# Editing a nanobody against a TetR family regulator

The surface this nanobody covers is a mostly helical patch on a bacterial transcriptional regulator of the TetR family. It mixes alanine, leucine and threonine side chains with charged arginines and glutamates.

Target sequence: MARRRFATEGFTETTIRSIATDAAVDPSQVMQFFGSKEALFAAVMSIPPTVIALFDTAFEGPDEHLGERVVRAYLQAWEGSPEESEPLMAMLRGAIVNNNASTQLADFIQSRLVGGSKDRIGDDSESALRAGLASAMLVGLVTSRRIIGVPLLAEADSETLIRLVGPAIQKVLVPGTANRAS

Starting nanobody: QVQLVESGGGLVQAGGSLRLSCAASGNINSIKAAGWYRQTPGSQRELVATIKLKRKDAAGNTNYVDSVKGRFTISGDNAKNTVYLQMSSLKPEDTAVYYCNLLIRLGSTDDVRLYWGQGTQVTVSS

Here is the predicted structure of the unmutated complex.
């Protein structure tokens, strides 16, 4: 319940009592385990190791389809089941007003995208930048769909998005790919 | 279609042991990672243990929540498409519905997907 409230309402609007009420437990039990609203937020923002493995595994395989695999992994992680998506959404919504959330999200993006590109093409300063740009584009997509809620974007099915956005991400991630594939 | 079947739950006395299994069936190439979660009524699912399966049959990296370290062991067997949670020295606080979460590479594609089991009840009486 806490993770869902942070993911949908943000840090400022969520109280320990509202979390405890949603979870049908005493507020004292929530405080006993976590100590503060900030500690509770940090604990629920832990990215599941299986989600981390999803990104790592998306970078396996040939470069020819890397863009589509990365878009698919992003959509599943950010928009999938609550256990997958709520920590990420809470960090995204919280990053504006909470330094812990901003730092966690920045560290997640940095380590996944840099680590992934390193495995494919070695340690190259531009490859890290390419990964960062791809991440920025995909965070923008998720923000428009799930936070702002632009109806056309929010209602588009994931396979359509992968088909349309995948080639753009591919071009950013893999230098020298000629690219007016249509 | 991929299906997950959890088994091995039930009622056990404090101090006892149970072994949970999560078997995947369908068009599966391999299990890449797995987690066990638990949930009591009114709470969110809590991570208990995770494993990464970097190679078929290889012991992967494991992680445990502090409350179960030394008592629970997660393992996997890609030959059987199954992940296990061995639970020992069980306490009443371990009472929950336990769920497996598997990252599976599908058999005929490069796709990888996360799947959840339907849950199995573990009850530890004092």
């Amino acid at each position: 319940m806490a993770r869902r409230r942070f993911a949908t309402e943000g840090f400022t609007e969520t109280t320990i009592r509202s979390i405890a009420t949603d979870a049908a437990v005493d507020p004292s039990q929530v405080m006993q385990f976590f100590g503060s609203k900030e500690a509770l937020f940090a604990a629920v923002m832990s990215i599941p190791p299986t989600v981390i493995a999803l990104f790592d595994t998306a970078f396996e395989g040939p470069d020819e389809h890397l863009g589509e695999r990365v878009v698919r992994a992003y959509l599943q992680a950010w928009e999938g089941s609550p256990e997958e998506s709520e920590p990420l959404m809470a960090m995204l919504r919280g990053a504006i007003v909470n330094n812990n959330a901003s730092t966690q999200l920045a560290d997640f993006i940095q380590s996944r995208l840099v680590g992934g590109s390193k495995d494919r093409i070695g340690d190259d300063s531009e490859s890290a930048l390419r990964a960062g740009l791809a991440s920025a584009m995909l965070v923008g997509l998720v923000t428009s769909r799930r936070i702002i809620g632009v109806p056309l974007l929010a209602e588009a099915d994931s396979e359509t998005l992968i088909r349309l956005v995948g080639p753009a991400i591919q071009k950013v991630l893999v230098p020298g790919t000629a690219n007016r594939a249509s | 279609q991929v299906q997950l079947v959890e088994s091995g739950g039930g009622l056990v006395q404090a101090g006892g042991s149970l072994r949970l299994s999560c078997a995947a069936s369908g068009n599966i190439n391999s299990i890449k990672a797995a987690g066990w979660y638990r949930q009591t009524p009114g709470s969110q699912r809590e991570l208990v243990a995770t494993i990464k399966l970097k190679r078929k049959d290889a012991a992967g990296n494991t992680n445990y929540v502090d409350s179960v370290k030394g008592r629970f062991t997660i393992s996997g067997d890609n030959a059987k498409n199954t992940v296990y949670l061995q639970m020992s020295s069980l306490k009443p606080e371990d009472t929950a519905v336990y769920y497996c979460n598997l990252l599976i590479r599908l058999g005929s594609t490069d796709d990888v997907r996360l799947y959840w089991g339907q849950g199995t009840q573990v009850t530890v009486s004092s």

At the start, the binder's CDR3 loop lies across target T50, A53, L54 and T57. Salt bridges link binder D111 to target R72 and binder framework residue R45 to target E83.

All structures and binding changes here are computed by a model, and none is measured. Each step edits the reference, meaning the best design so far.

## 1. A34H + R105T

The A34H + R105T variant is predicted to lose affinity for the target. In CDR1, histidine only grazes target T50, as alanine does. In CDR3, R105 brushes target T57 and E60, while threonine reaches only T57. Losing a positive charge near E60 may matter, but such faint contacts explain little.

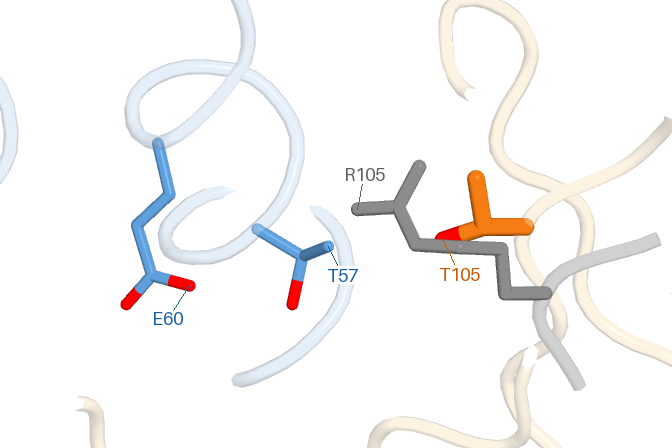
R105T beside target T57 and E60, with the old side chain in gray, the new one in orange and target residues in blue. Only one of the repeated predictions is pictured each time, with dashes for its possible hydrogen bonds; the text follows the consensus of the predictions, so the two can differ.

## 2. A33W + L114E

For A33W + L114E, the predicted call is sharply reduced binding. In the reference, binder A33 lightly touches target T50 and A53, and binder L114 rests against target T50 and E84. The variant cannot be placed reliably. Tryptophan may be too bulky, glutamate may repel E84, or both.

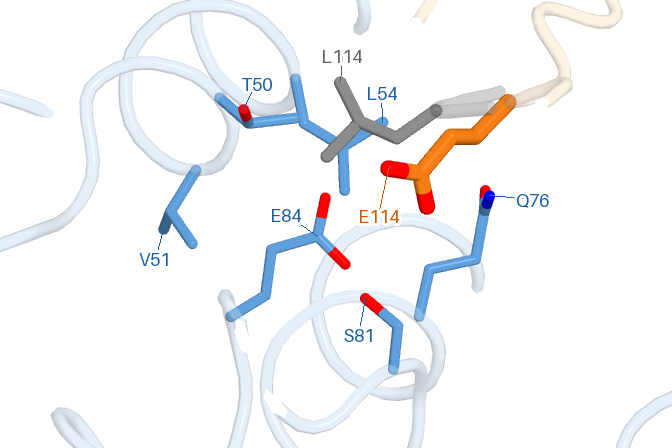
L114E with target T50, V51, L54, Q76, S81 and E84.

## 3. V112I

The V112I change seems to hurt predicted binding. Either side chain at this CDR3 position sits against target T57, and binder Y37 even gains a hydrogen bond to target T50. The contacts do not explain the loss.

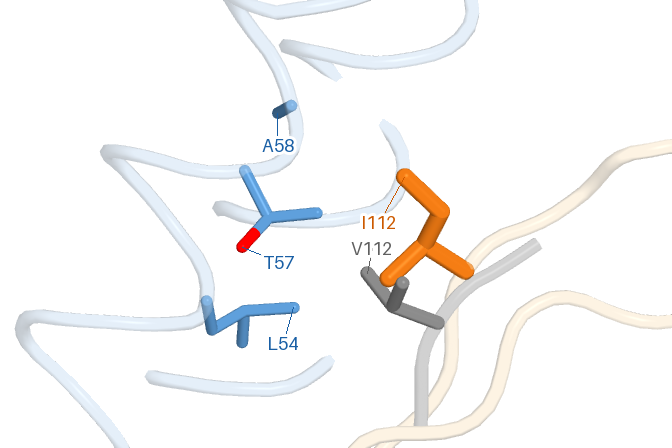
V112I with target L54, T57 and A58.

## 4. R105K + R113S

The R105K + R113S variant is expected to roughly keep the affinity of the reference. Lysine gives up the faint contacts with target T57 and E60. Serine removes a positive CDR3 charge near target R72 and only skims target L54, R72 and Q76. Less repulsion may offset the lost contacts, or neither may matter much. The starting design remains the reference.

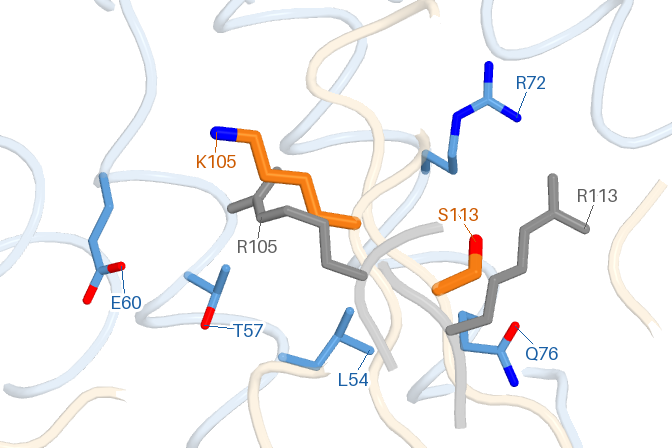
R105K + R113S with target L54, T57, E60, R72 and Q76.

## 5. L114I

The prediction for L114I is reduced binding. Isoleucine keeps leucine's contacts with target T50 and E84, also meets target V51 and L54, and hydrogen bonds through its backbone to target Q76. Nothing there accounts for the loss, though branching closer to the backbone may suit the site less well.

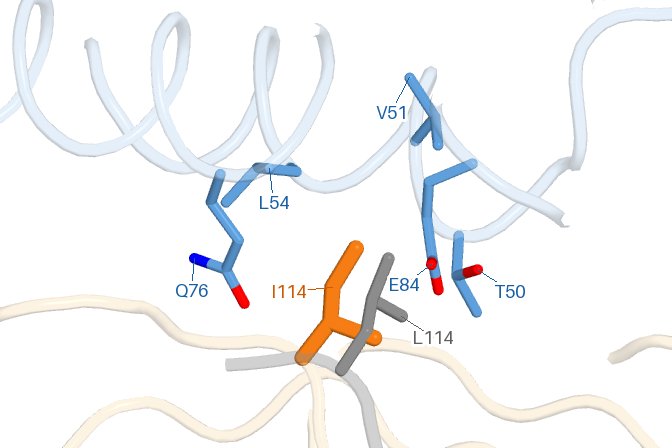
L114I with target T50, V51, L54, Q76 and E84.

## 6. G35T + L103M

G35T + L103M seems to hurt modelled binding badly. Beforehand, G35 in CDR1 just reaches target T50, and L103 in CDR3 lies against target A53 and L54. Afterward, no trustworthy arrangement emerges. Threonine may crowd a spot where glycine fits, or flexible methionine may fill leucine's place poorly.

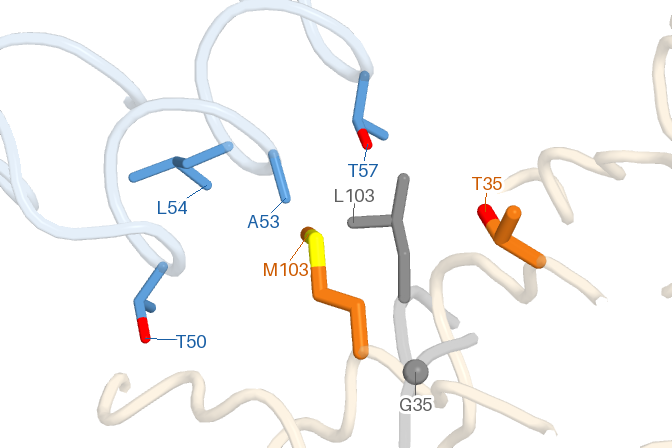
G35T + L103M with target T50, A53, L54 and T57.

## 7. L114K

The L114K variant is predicted to lose a great deal of affinity. Leucine touches target T50 and E84, so lysine might look like a partner for the glutamate, yet the model finds no convincing complex. The site probably needs nonpolar packing, and partly burying a charge is costly.

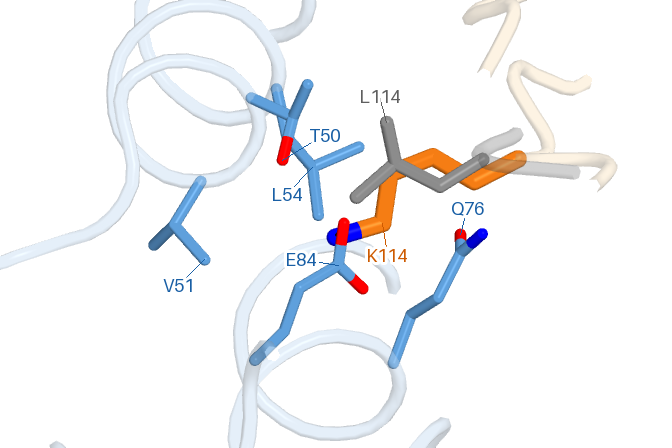
L114K with target T50, V51, L54, Q76 and E84.

## 8. N29R

For N29R, the predicted call is enhanced binding. Neither asparagine nor arginine at this CDR1 position touches the target consistently, so contacts offer no explanation. An effect on loop shape or long-range attraction is possible. N29R is carried forward into the reference.

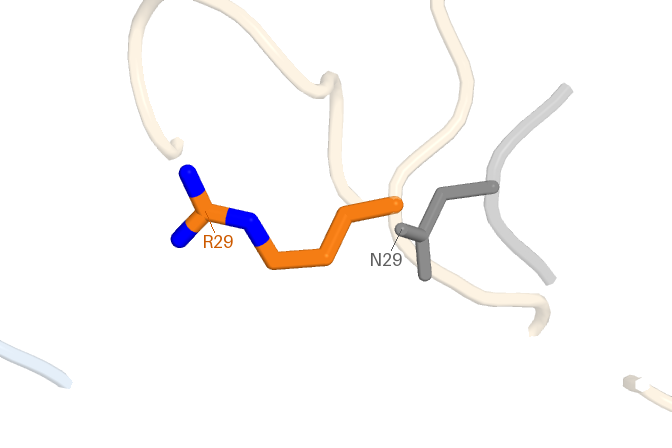
N29R, with no target residue close enough to be drawn.

## 9. L103F

The L103F change appears to hurt predicted binding severely. Leucine nestles against target A53 and L54, whereas the phenylalanine variant has no dependable placement. Both side chains are hydrophobic, which suggests a problem of shape: a broad, rigid ring may not fit against this helix.

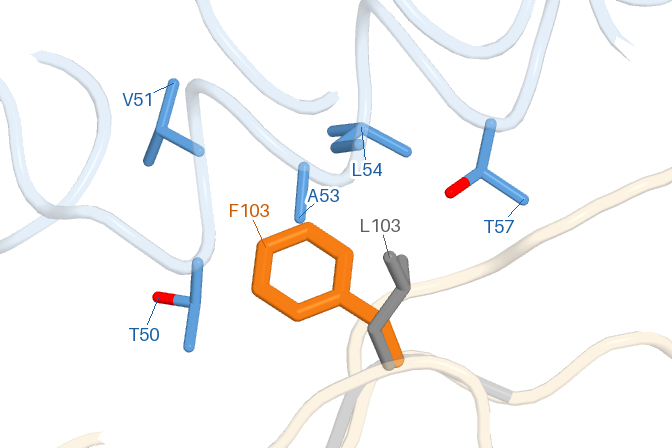
L103F overlaid on the reference pose, with target T50, V51, A53, L54 and T57.

## 10. G35L + D110F

The G35L + D110F variant is expected to bind far more weakly. In the reference, binder G35 grazes target T50, and D110 in CDR3 leans on P62 in a target loop. Where the variant sits is uncertain. As in step 6, a side chain at binder position 35 may cause crowding, but a second edit again clouds the cause.

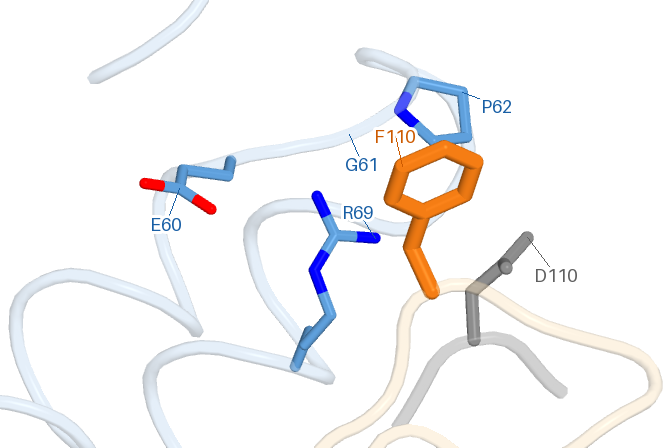
D110F overlaid on the reference pose, with target E60, G61, P62 and R69.

## 11. N101K + L114Y

The prediction for N101K + L114Y is greatly reduced binding. CDR3 position 101 trades a hydrogen bond to target T50 for a salt bridge with target E84. Tyrosine at 114 hydrogen bonds to the backbone of target T50, but loses leucine's contacts with target V51 and E84.

Elsewhere, packing is lost between binder R45 and target E83, binder T50 and target P49, and binder V112 and target L54. The larger side chains may make their new bonds at the expense of the surrounding fit.

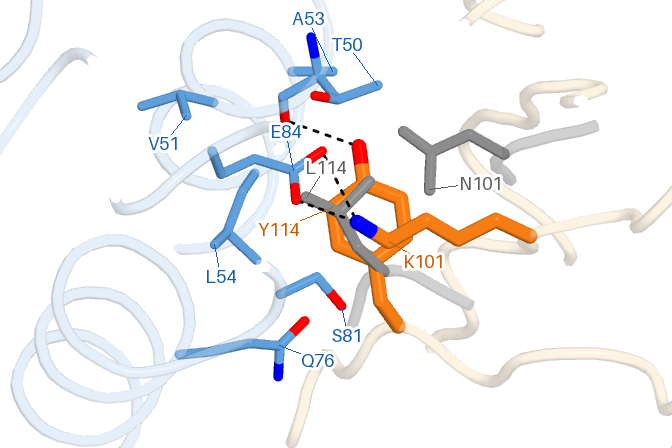
N101K + L114Y with target T50, V51, A53, L54, Q76, S81 and E84.

## 12. R105L + V112P

R105L + V112P seems to help modelled binding. In the current reference, binder R105 hydrogen bonds to the backbone of target T57 and E60, but sits near the positive target R69. Leucine makes no lasting contact, shedding both the bonds and the repulsion. Proline keeps valine's packing with target L54, T57 and A58 and adds R69, although binder L114 loses its packing with target T50 and L54.

Charge relief, a stiffer loop or both could explain the gain. Both edits join the reference.

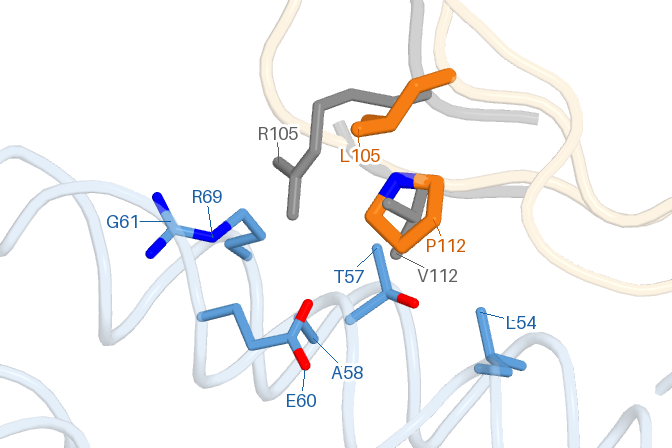
R105L + V112P with target L54, T57, A58, E60, G61 and R69.

## 13. L103I + R113F

The L103I + R113F variant is predicted to gain affinity. Isoleucine retains target A53 and L54 and also reaches T57. Binder R113 only brushes target Q76, while phenylalanine settles against target R72, plausibly because aromatic rings pair well with arginine's flat, charged group.

The nanobody also shifts. Binder K52 gains a salt bridge with target E60, binder Y37 moves its packing from target E83 to target T50, and contacts with target M1 and P49 drop away. Neither edit can be credited alone, and both are carried forward.

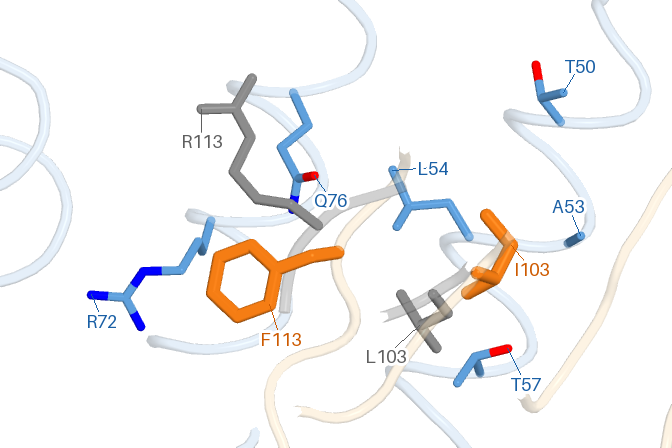
L103I + R113F with target T50, A53, L54, T57, R72 and Q76.

## 14. D111P + P112D

For D111P + P112D, the predicted call is much weaker binding. In the reference, binder D111 touches target R69 and forms a salt bridge with R72, while binder P112 covers target L54, T57, A58 and R69. Swapping them leaves no credible complex. The swap probably disrupts the charge pair and puts an acid on a largely nonpolar patch.

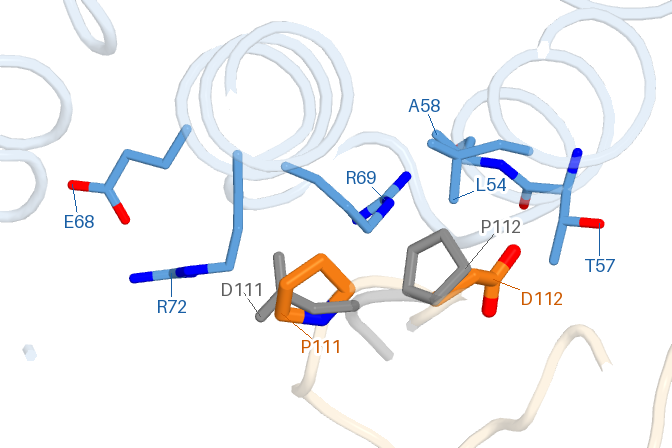
D111P + P112D overlaid on the reference pose, with target L54, T57, A58, E68, R69 and R72.

## 15. F113Y + L114A

F113Y + L114A seems to hurt predicted binding. Tyrosine lies against target R72 as phenylalanine does. Alanine keeps the backbone hydrogen bond to target Q76 but loses leucine's packing with target T50, L54 and E84. The bridge from binder K52 to target E60 also goes. The shortened side chain is a plausible cause, though tyrosine may contribute.

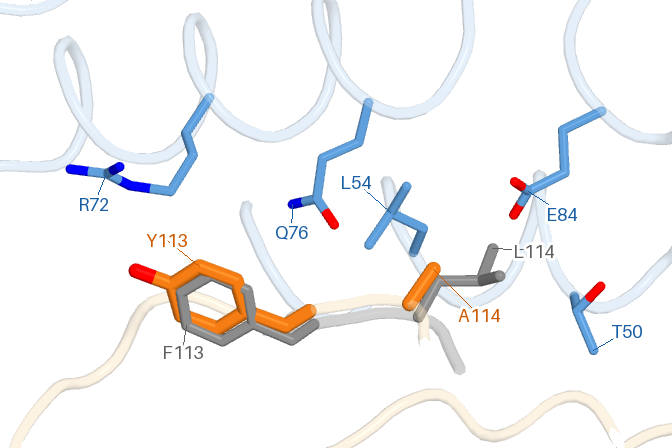
F113Y + L114A with target T50, L54, R72, Q76 and E84.

## What this target wants

The best design comes from step 13 and carries N29R + L103I + R105L + V112P + R113F. It is predicted to bind far better than the start, with a confidently modelled interface.

Final nanobody: QVQLVESGGGLVQAGGSLRLSCAASGNIRSIKAAGWYRQTPGSQRELVATIKLKRKDAAGNTNYVDSVKGRFTISGDNAKNTVYLQMSSLKPEDTAVYYCNLIILLGSTDDPFLYWGQGTQVTVSS

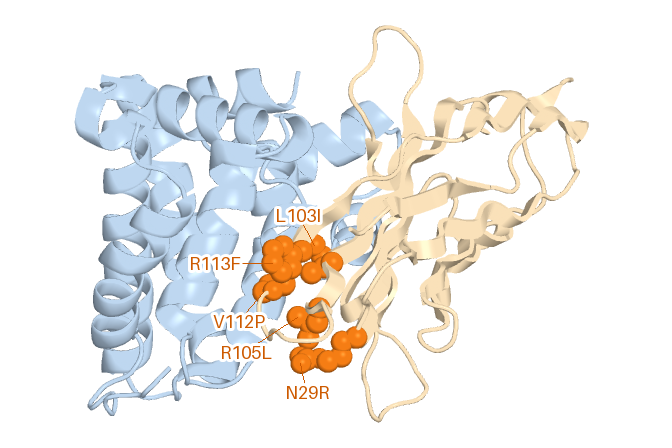
The final complex, with the target in pale blue, the binder in pale orange and side chains that differ from the start as orange spheres.

The predictions favor a CDR3 that covers target T50, A53, L54, T57 and A58 with moderately sized nonpolar side chains: isoleucine or leucine at binder position 103, proline at 112 and leucine at 114. Around these, the favored design meets target R72 with an acid at 111 and an aromatic ring at 113, and pairs binder R45 and K52 with target E83 and E60. Arginine at binder position 29 helps without a steady contact, and is the only retained edit tested alone.

On the binder, the predictions argue against phenylalanine at 103, isoleucine at 112, and lysine or isoleucine at 114. Paired edits suggest, less firmly, keeping G35, N101 and D111, and avoiding acids at 112 and 114. Fit appears to matter throughout, since a new hydrogen bond or salt bridge can still come with weaker predicted binding.